Researcher: The target is the HTH-type transcriptional regulator MhqR from Actinomycetes: MAEAVREASGTGDLGRSLGTVLRAYQQSVRGHVDDLPGGPRGFQVLSIAAGGACHNQATIAQLLGLDRTVMTYLVDDLEKRALVERRPDPADRRSRQVLLTTAGRRLLDDVSARISAVEEQLLAPLDEAERPLFREMVARIAQARPVDAVDSCDGPDVTC

The starting minibinder is: SEESERQLRKINEQRYEIWKLEREYKDAVKRGLLSKGEEARIKKYLKVFEFKIFMQWLTWKRNN

In silico complex, binder last:
Amino acid sequence: MAEAVREASGTGDLGRSLGTVLRAYQQSVRGHVDDLPGGPRGFQVLSIAAGGACHNQATIAQLLGLDRTVMTYLVDDLEKRALVERRPDPADRRSRQVLLTTAGRRLLDDVSARISAVEEQLLAPLDEAERPLFREMVARIAQARPVDAVDSCDGPDVTC
Amino acid sequence: SEESERQLRKINEQRYEIWKLEREYKDAVKRGLLSKGEEARIKKYLKVFEFKIFMQWLTWKRNN
């Protein structure tokens, strides 16, 4: 009875459909990053270290908002797995640079490609002509949201 | 850009708050203040928050 009324009105389907799509997207991305060496944080370190310039460990931690001790443990783990190497910084002998190994680069590229493909696979039920239209419409709706509406849950003591 | 830097600072502020919660959680576990069910639930909650921050950073990285 309640389901038939909701279908007749059409008001219940959009919210459930949006939630299902968002969950599927997030679950797919999580499946590619949770089991990585160092997890999502490890992927972030590899991504920054690959960005065209080698960064010292402290600079990468600052860019990612990571505590210095947490960063040290993370880089140690990545180095043990042969995904990065630390080398003296020629411009500052008190610093170390974090550099990707060949294996680290291959892992970064593979995971990046899998994440990029998540969106394509999510939209596969749509015709190819429909996919760019869907992307544009969702982007337009998202851009119309007031920034403050999301921030109402971001206070330092707010549990949402 | 200025907006890009503002977005990154906001993401990093959220990560700092999660790191504080992780420290409190680890201390509570060490002191035996949590049941096994509470420990598992809070650990799952912290992982969800970490992933939420990761998704925000991923979006930021793709646009920068």

Modeller: All structures and binding effects here are computed, and only experiments could confirm them.

Researcher: Would the binder mutant R6K+E22R+E50F be a stronger or a weaker candidate?

Modeller: Far weaker, the prediction suggests. Binder E22 and E50, one on each helix, form salt bridges with target R41, while binder R6 only grazes target V147. The mutant has no reliable pose. Removing both acids and placing a positive charge near that arginine is a plausible cause, though the three mutations cannot be separated.

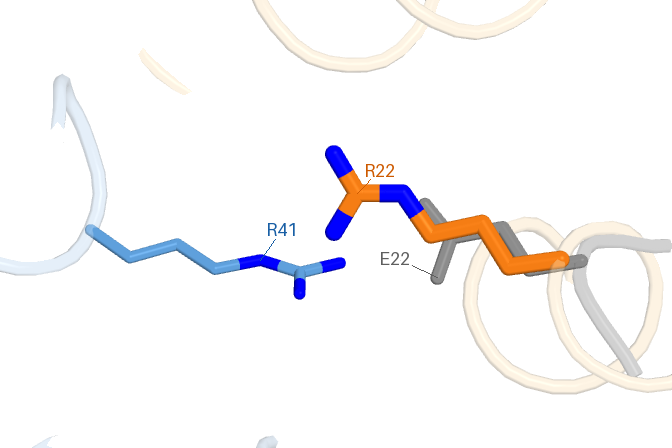
E22R overlaid on the parent pose near target R41, with the old side chain gray, the new one orange and target residues blue. Each close-up shows one of several predicted models, with close polar atoms joined by dashes; the text goes by what most predictions agree on, which may be fewer bonds.

Researcher: Say whether E22D alone raises binding.

Modeller: It doesn't; it lowers predicted binding sharply, and the binder's placement becomes uncertain. Aspartate keeps the charge but is one carbon shorter, so the salt bridge to target R41 probably depends on glutamate's reach.

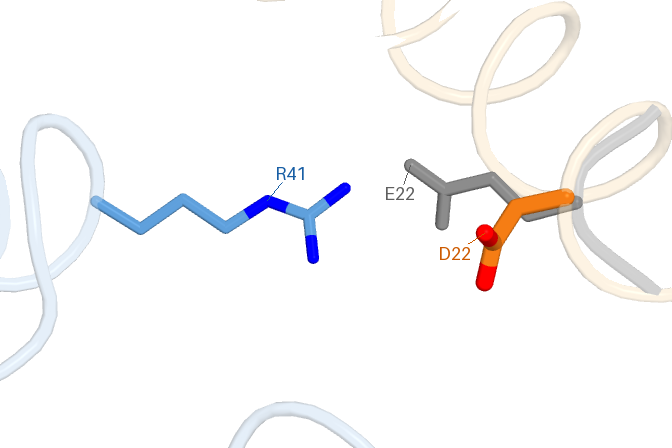
E22D overlaid on the parent pose beside target R41.

Researcher: If the parent sequence acquires R15Q, which way would binding move?

Modeller: Probably nowhere; it is predicted to stay flat, so the parent is unchanged. Glutamine keeps the hydrogen bonds to target Q44 and the L64 backbone. It removes a positive charge near target R41 but loses packing against target G65 and L66, and these effects may cancel.

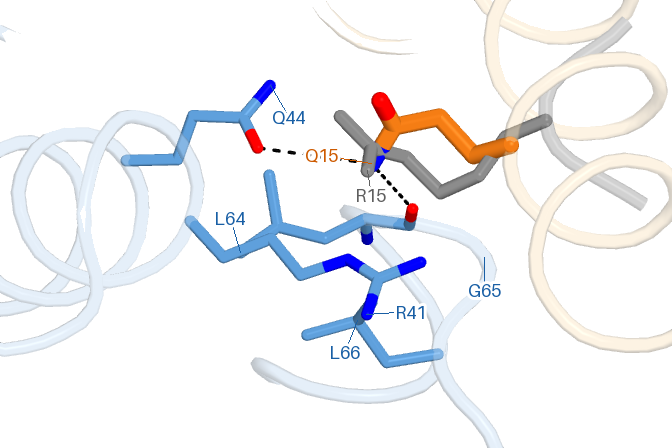
R15Q among target R41, Q44, L64, G65 and L66.

Researcher: What's the effect of N12E+E22K+W57V?

Modeller: Negative, and heavily so in the prediction. In the parent, N12 rests on target G65, E22 pairs with target R41, and W57 covers target F43, Q44, S47, I48 and L64. No dependable pose emerges for the mutant. Valine is probably too small for that patch and lysine may repel the arginine, but no single mutation can be blamed.

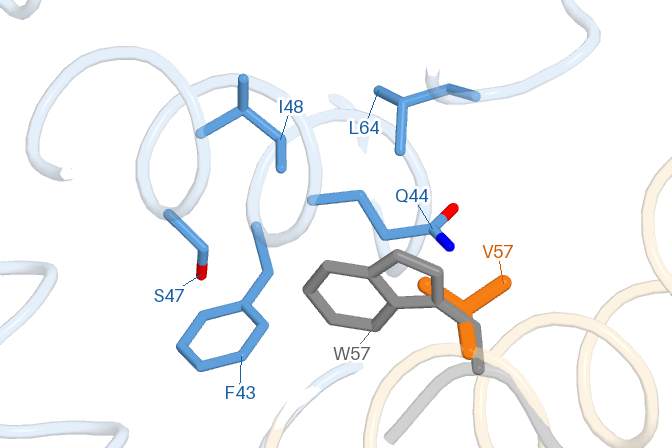
W57V overlaid on the parent pose against target F43, Q44, S47, I48 and L64.

Researcher: Would R6K+L8G+F51Y bind any differently from the parent sequence?

Modeller: Yes, far more weakly by prediction, with no settled pose. Binder R6 and L8 hardly reach the target, whereas F51 nestles against target Q26, V29, R30 and V33. An added hydroxyl may fit poorly there, or glycine may destabilize the binder's first helix.

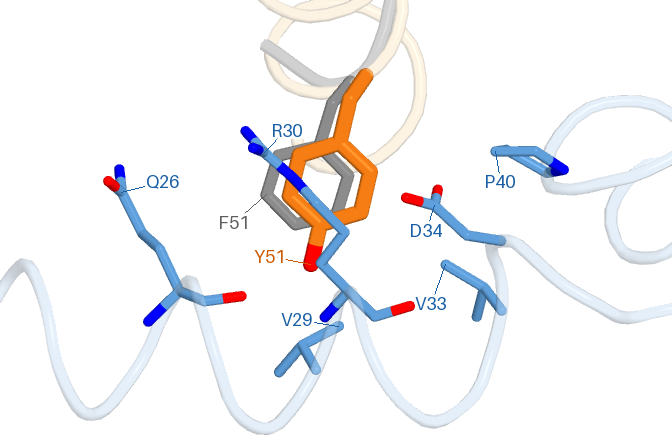
F51Y overlaid on the parent pose near target Q26, V29, R30 and V33.

Researcher: Can R62Y out-bind the parent sequence?

Modeller: No, it is predicted to fall far short. Binder R62, near the end of the second helix, forms a salt bridge with target E119. Tyrosine cannot supply that charge, which may be why the mutant lacks a trustworthy pose.

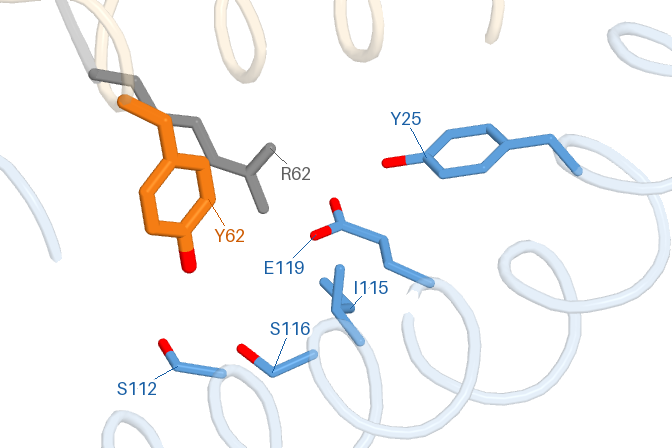
R62Y near target Y25, I115 and E119.

Researcher: Would M55Y make a stronger or a weaker candidate?

Modeller: Much weaker, as modelled. Binder M55 lies against target Y25 and V29, and the mutant cannot be placed with confidence. A flexible methionine probably fits where a rigid, bulkier ring does not.

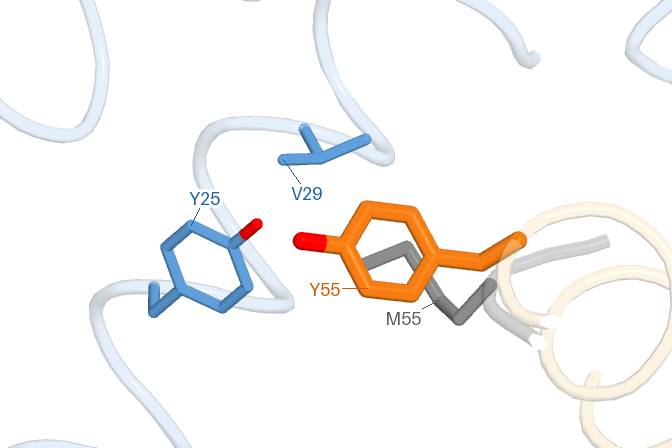
M55Y overlaid on the parent pose beside target Y25 and V29.

Researcher: Tell me whether Q14H raises binding.

Modeller: It doesn't; predicted binding drops and the pose becomes uncertain. Binder Q14, on the first helix, has no consistent target partner, so the contacts don't explain this.

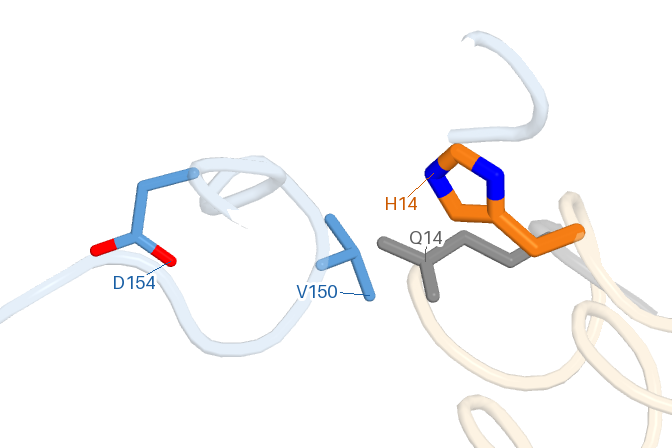
Q14H with target V150 and D154.

Researcher: Suppose the parent sequence acquires K10H+R15F+F54M. Where does binding go?

Modeller: Steeply downward, the prediction says, with no clear pose. In the parent, K10 pairs with target D151 and D154, R15 hydrogen-bonds to target Q44 and L64, and F54 sits against target V33, P40, F43 and Q44. Charge pairing, hydrogen bonding and aromatic packing could all suffer, in unknown shares.

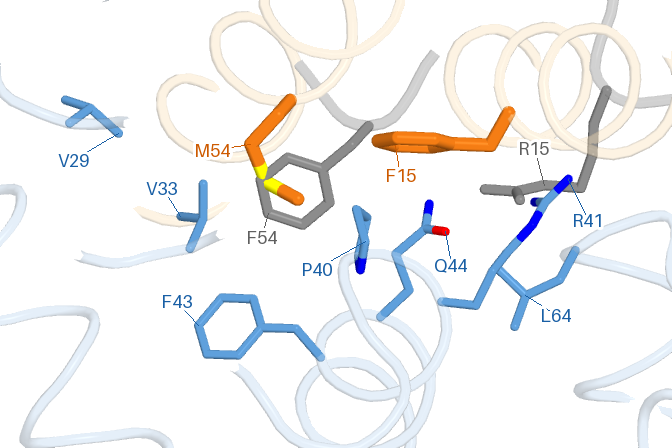
R15F and F54M near target V33, P40, R41, F43, Q44 and L64.

Researcher: What's the effect of N12Q?

Modeller: Positive, by prediction. Binder N12 simply leans on target G65. Glutamine keeps that contact and adds hydrogen bonds to the backbone of target Q62 and L63, presumably through its extra length. This mutant becomes the parent sequence.

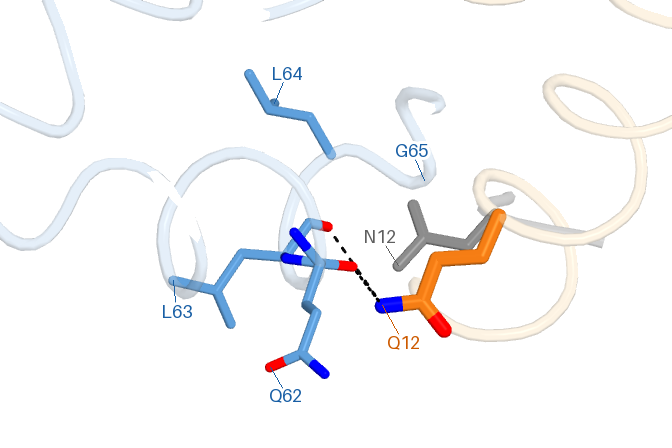
N12Q beside target Q62, L63, L64 and G65.

Researcher: Would R15Q+Y45F+V48D bind any differently from this parent?

Modeller: Yes, more strongly as modelled, and all three mutations carry forward. Binder V48 only brushes target R30, whereas D48 forms a salt bridge with it, and the binder's K47 backbone gains a hydrogen bond to it. Binder F45 meets target P156, where Y45 has no steady contact. Binder Q15 hydrogen-bonds to target R41, replacing arginine's bonds to target Q44 and L64. Since R15Q alone is neutral in the starting sequence, the gain may come from the other two or from the combination.

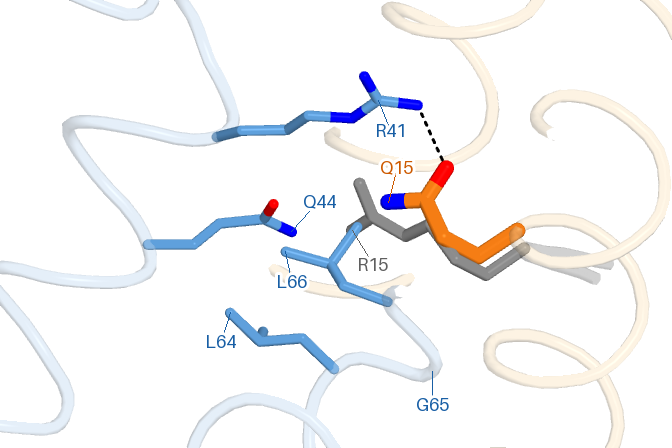
R15Q with target R41, Q44, L64, G65 and L66.

Researcher: Can Y16R out-bind that sequence?

Modeller: Yes, it is predicted to, and it becomes the parent. Either residue only skims target G65, so direct contacts don't explain the gain. Nearby, binder Q12 gains packing with target L63 and binder W19 with target V70, so the first helix may sit more snugly.

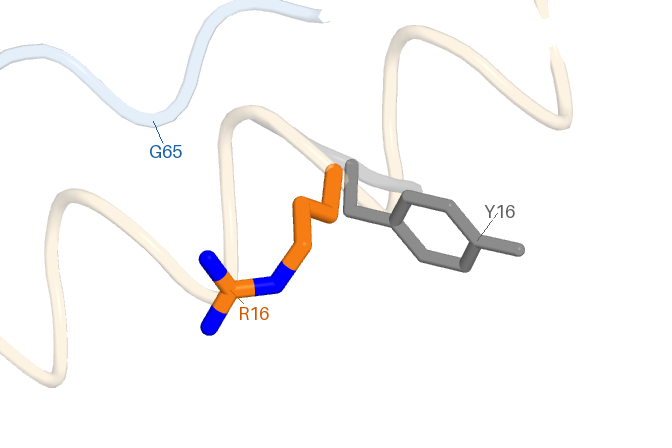
Y16R beside target G65.

Researcher: Is F51Q a stronger or a weaker candidate?

Modeller: Far weaker, going by the prediction. Glutamine still touches target R30 and hydrogen-bonds to the target's Q26 backbone, but gives up the ring's packing with target V29 and V33. A polar contact apparently cannot replace that hydrophobic cover. Binder Q15 also loses its hydrogen bond to target R41.

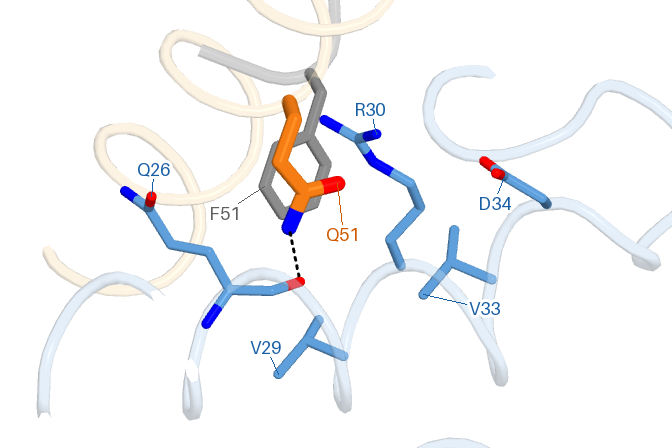
F51Q among target Q26, V29, R30, V33 and D34.

Researcher: Does I18L raise binding?

Modeller: It doesn't; computed binding is flat, and I18 stays. Both isomers make only glancing contact with target R41 from the first helix, so their branching probably matters little.

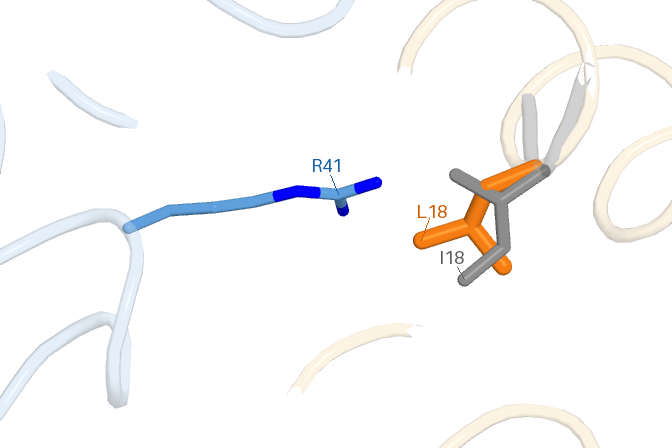
I18L near target R41.

Researcher: If the parent sequence takes on L58Y, which way would binding move?

Modeller: Probably nowhere; the prediction is level, and L58 stays. Leucine, on the second helix, lightly touches target V29 and I115, while tyrosine packs against target F43 and I115. The added contact brings no evident benefit.

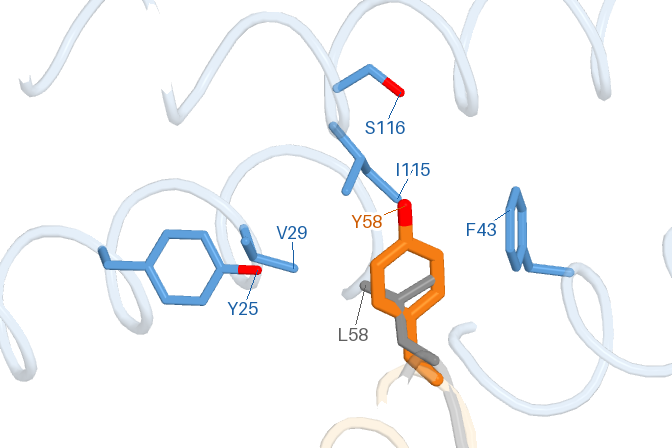
L58Y near target V29, F43 and I115.

Researcher: What's the effect of L8F+Q15E+F51G?

Modeller: Negative, with a large predicted loss and a different pose. Binder F8 now reaches target G65 and binder E15 forms a salt bridge with target R41, but G51 retains just a trace of contact with target R30. Losing the ring is a likely cause, given F51Q, though this mutant doesn't isolate it.

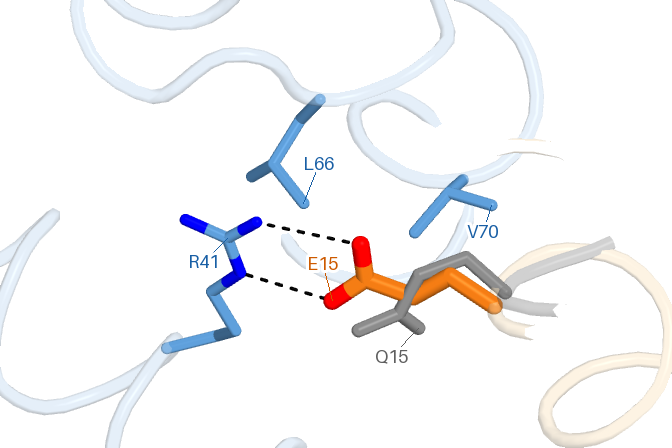
Q15E near target R41, L66 and V70, with the parent binder overlaid on the new pose.

Researcher: Would Q15M bind any differently from the parent sequence?

Modeller: Yes, it is expected to bind more weakly. Methionine loses the hydrogen bond to target R41 and only grazes target Q44, L64, G65 and L66 as the pose shifts. This position seems to prefer a polar tip.

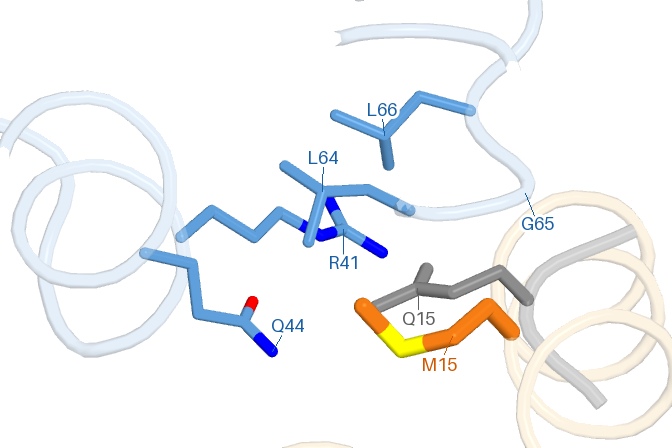
Q15M among target R41, Q44, L64, G65 and L66.

Researcher: Can L8Y out-bind the parent sequence?

Modeller: No, it falls short in the prediction. Leucine scarcely reaches target L63, while tyrosine packs against it and hydrogen-bonds to its backbone. However, binder Q15 switches its hydrogen bond from target R41 to Q44 and loses packing with target L66, which may outweigh the local gain.

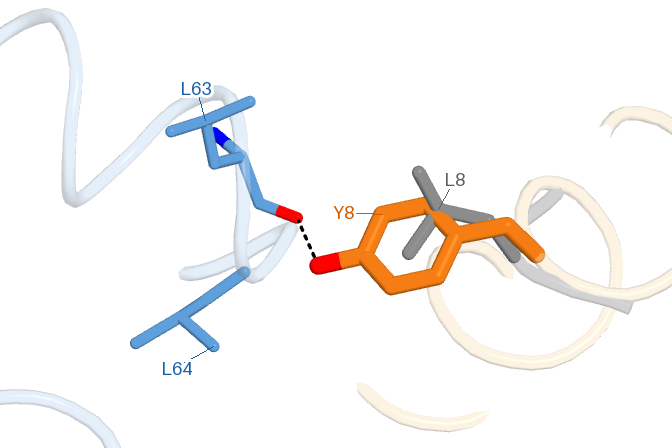
L8Y beside target L63 and L64.

Researcher: Would Q15E alone be a stronger or a weaker candidate?

Modeller: Neither; it is modelled as equivalent, so Q15 stays. The hydrogen bond to target R41 becomes a salt bridge, and packing with target G65 and L66 persists. Binder E22 and E50 already pair with that arginine, so a third acid may add little.

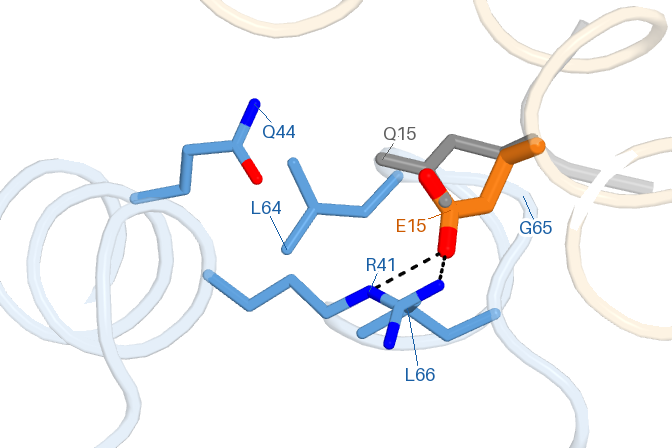
Q15E among target R41, Q44, L64, G65 and L66.

Researcher: Which sequence ranks highest overall?

Modeller: The one carrying N12Q+R15Q+Y16R+Y45F+V48D, predicted to bind far better than the start, with a confidently modelled interface: SEESERQLRKIQEQQREIWKLEREYKDAVKRGLLSKGEEARIKKFLKDFEFKIFMQWLTWKRNN

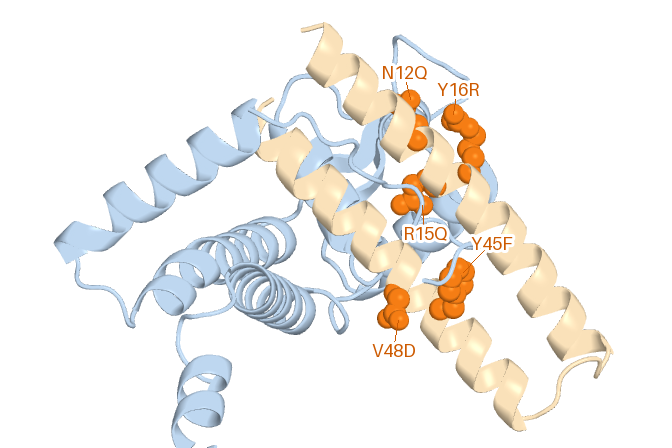
The final complex, with the target pale blue, the binder pale orange and side chains that differ from the start as orange spheres.

Researcher: What does this target want from a binder?

Modeller: The predictions favor a hydrophobic face on the binder's second helix, with F51 against target V29 and V33, and flexible M55 against target Y25 and V29. The rings of binder F54 and W57 cover the area around target F43, though their mutations appear only in combinations.

They also favor complementary charges around that face: binder E22 and E50 for target R41, binder R62 for target E119, and binder D48 for target R30. Among these, only E22 and R62 are supported by single mutations. On the first helix, they favor glutamine at 12 to reach the target backbone, a polar side chain at 15, and arginine over tyrosine at 16.

They disfavor shortening binder E22, replacing F51 with a polar or tiny residue, a hydrophobic residue at 15, histidine at 14, and tyrosine at 8, 55 or 62.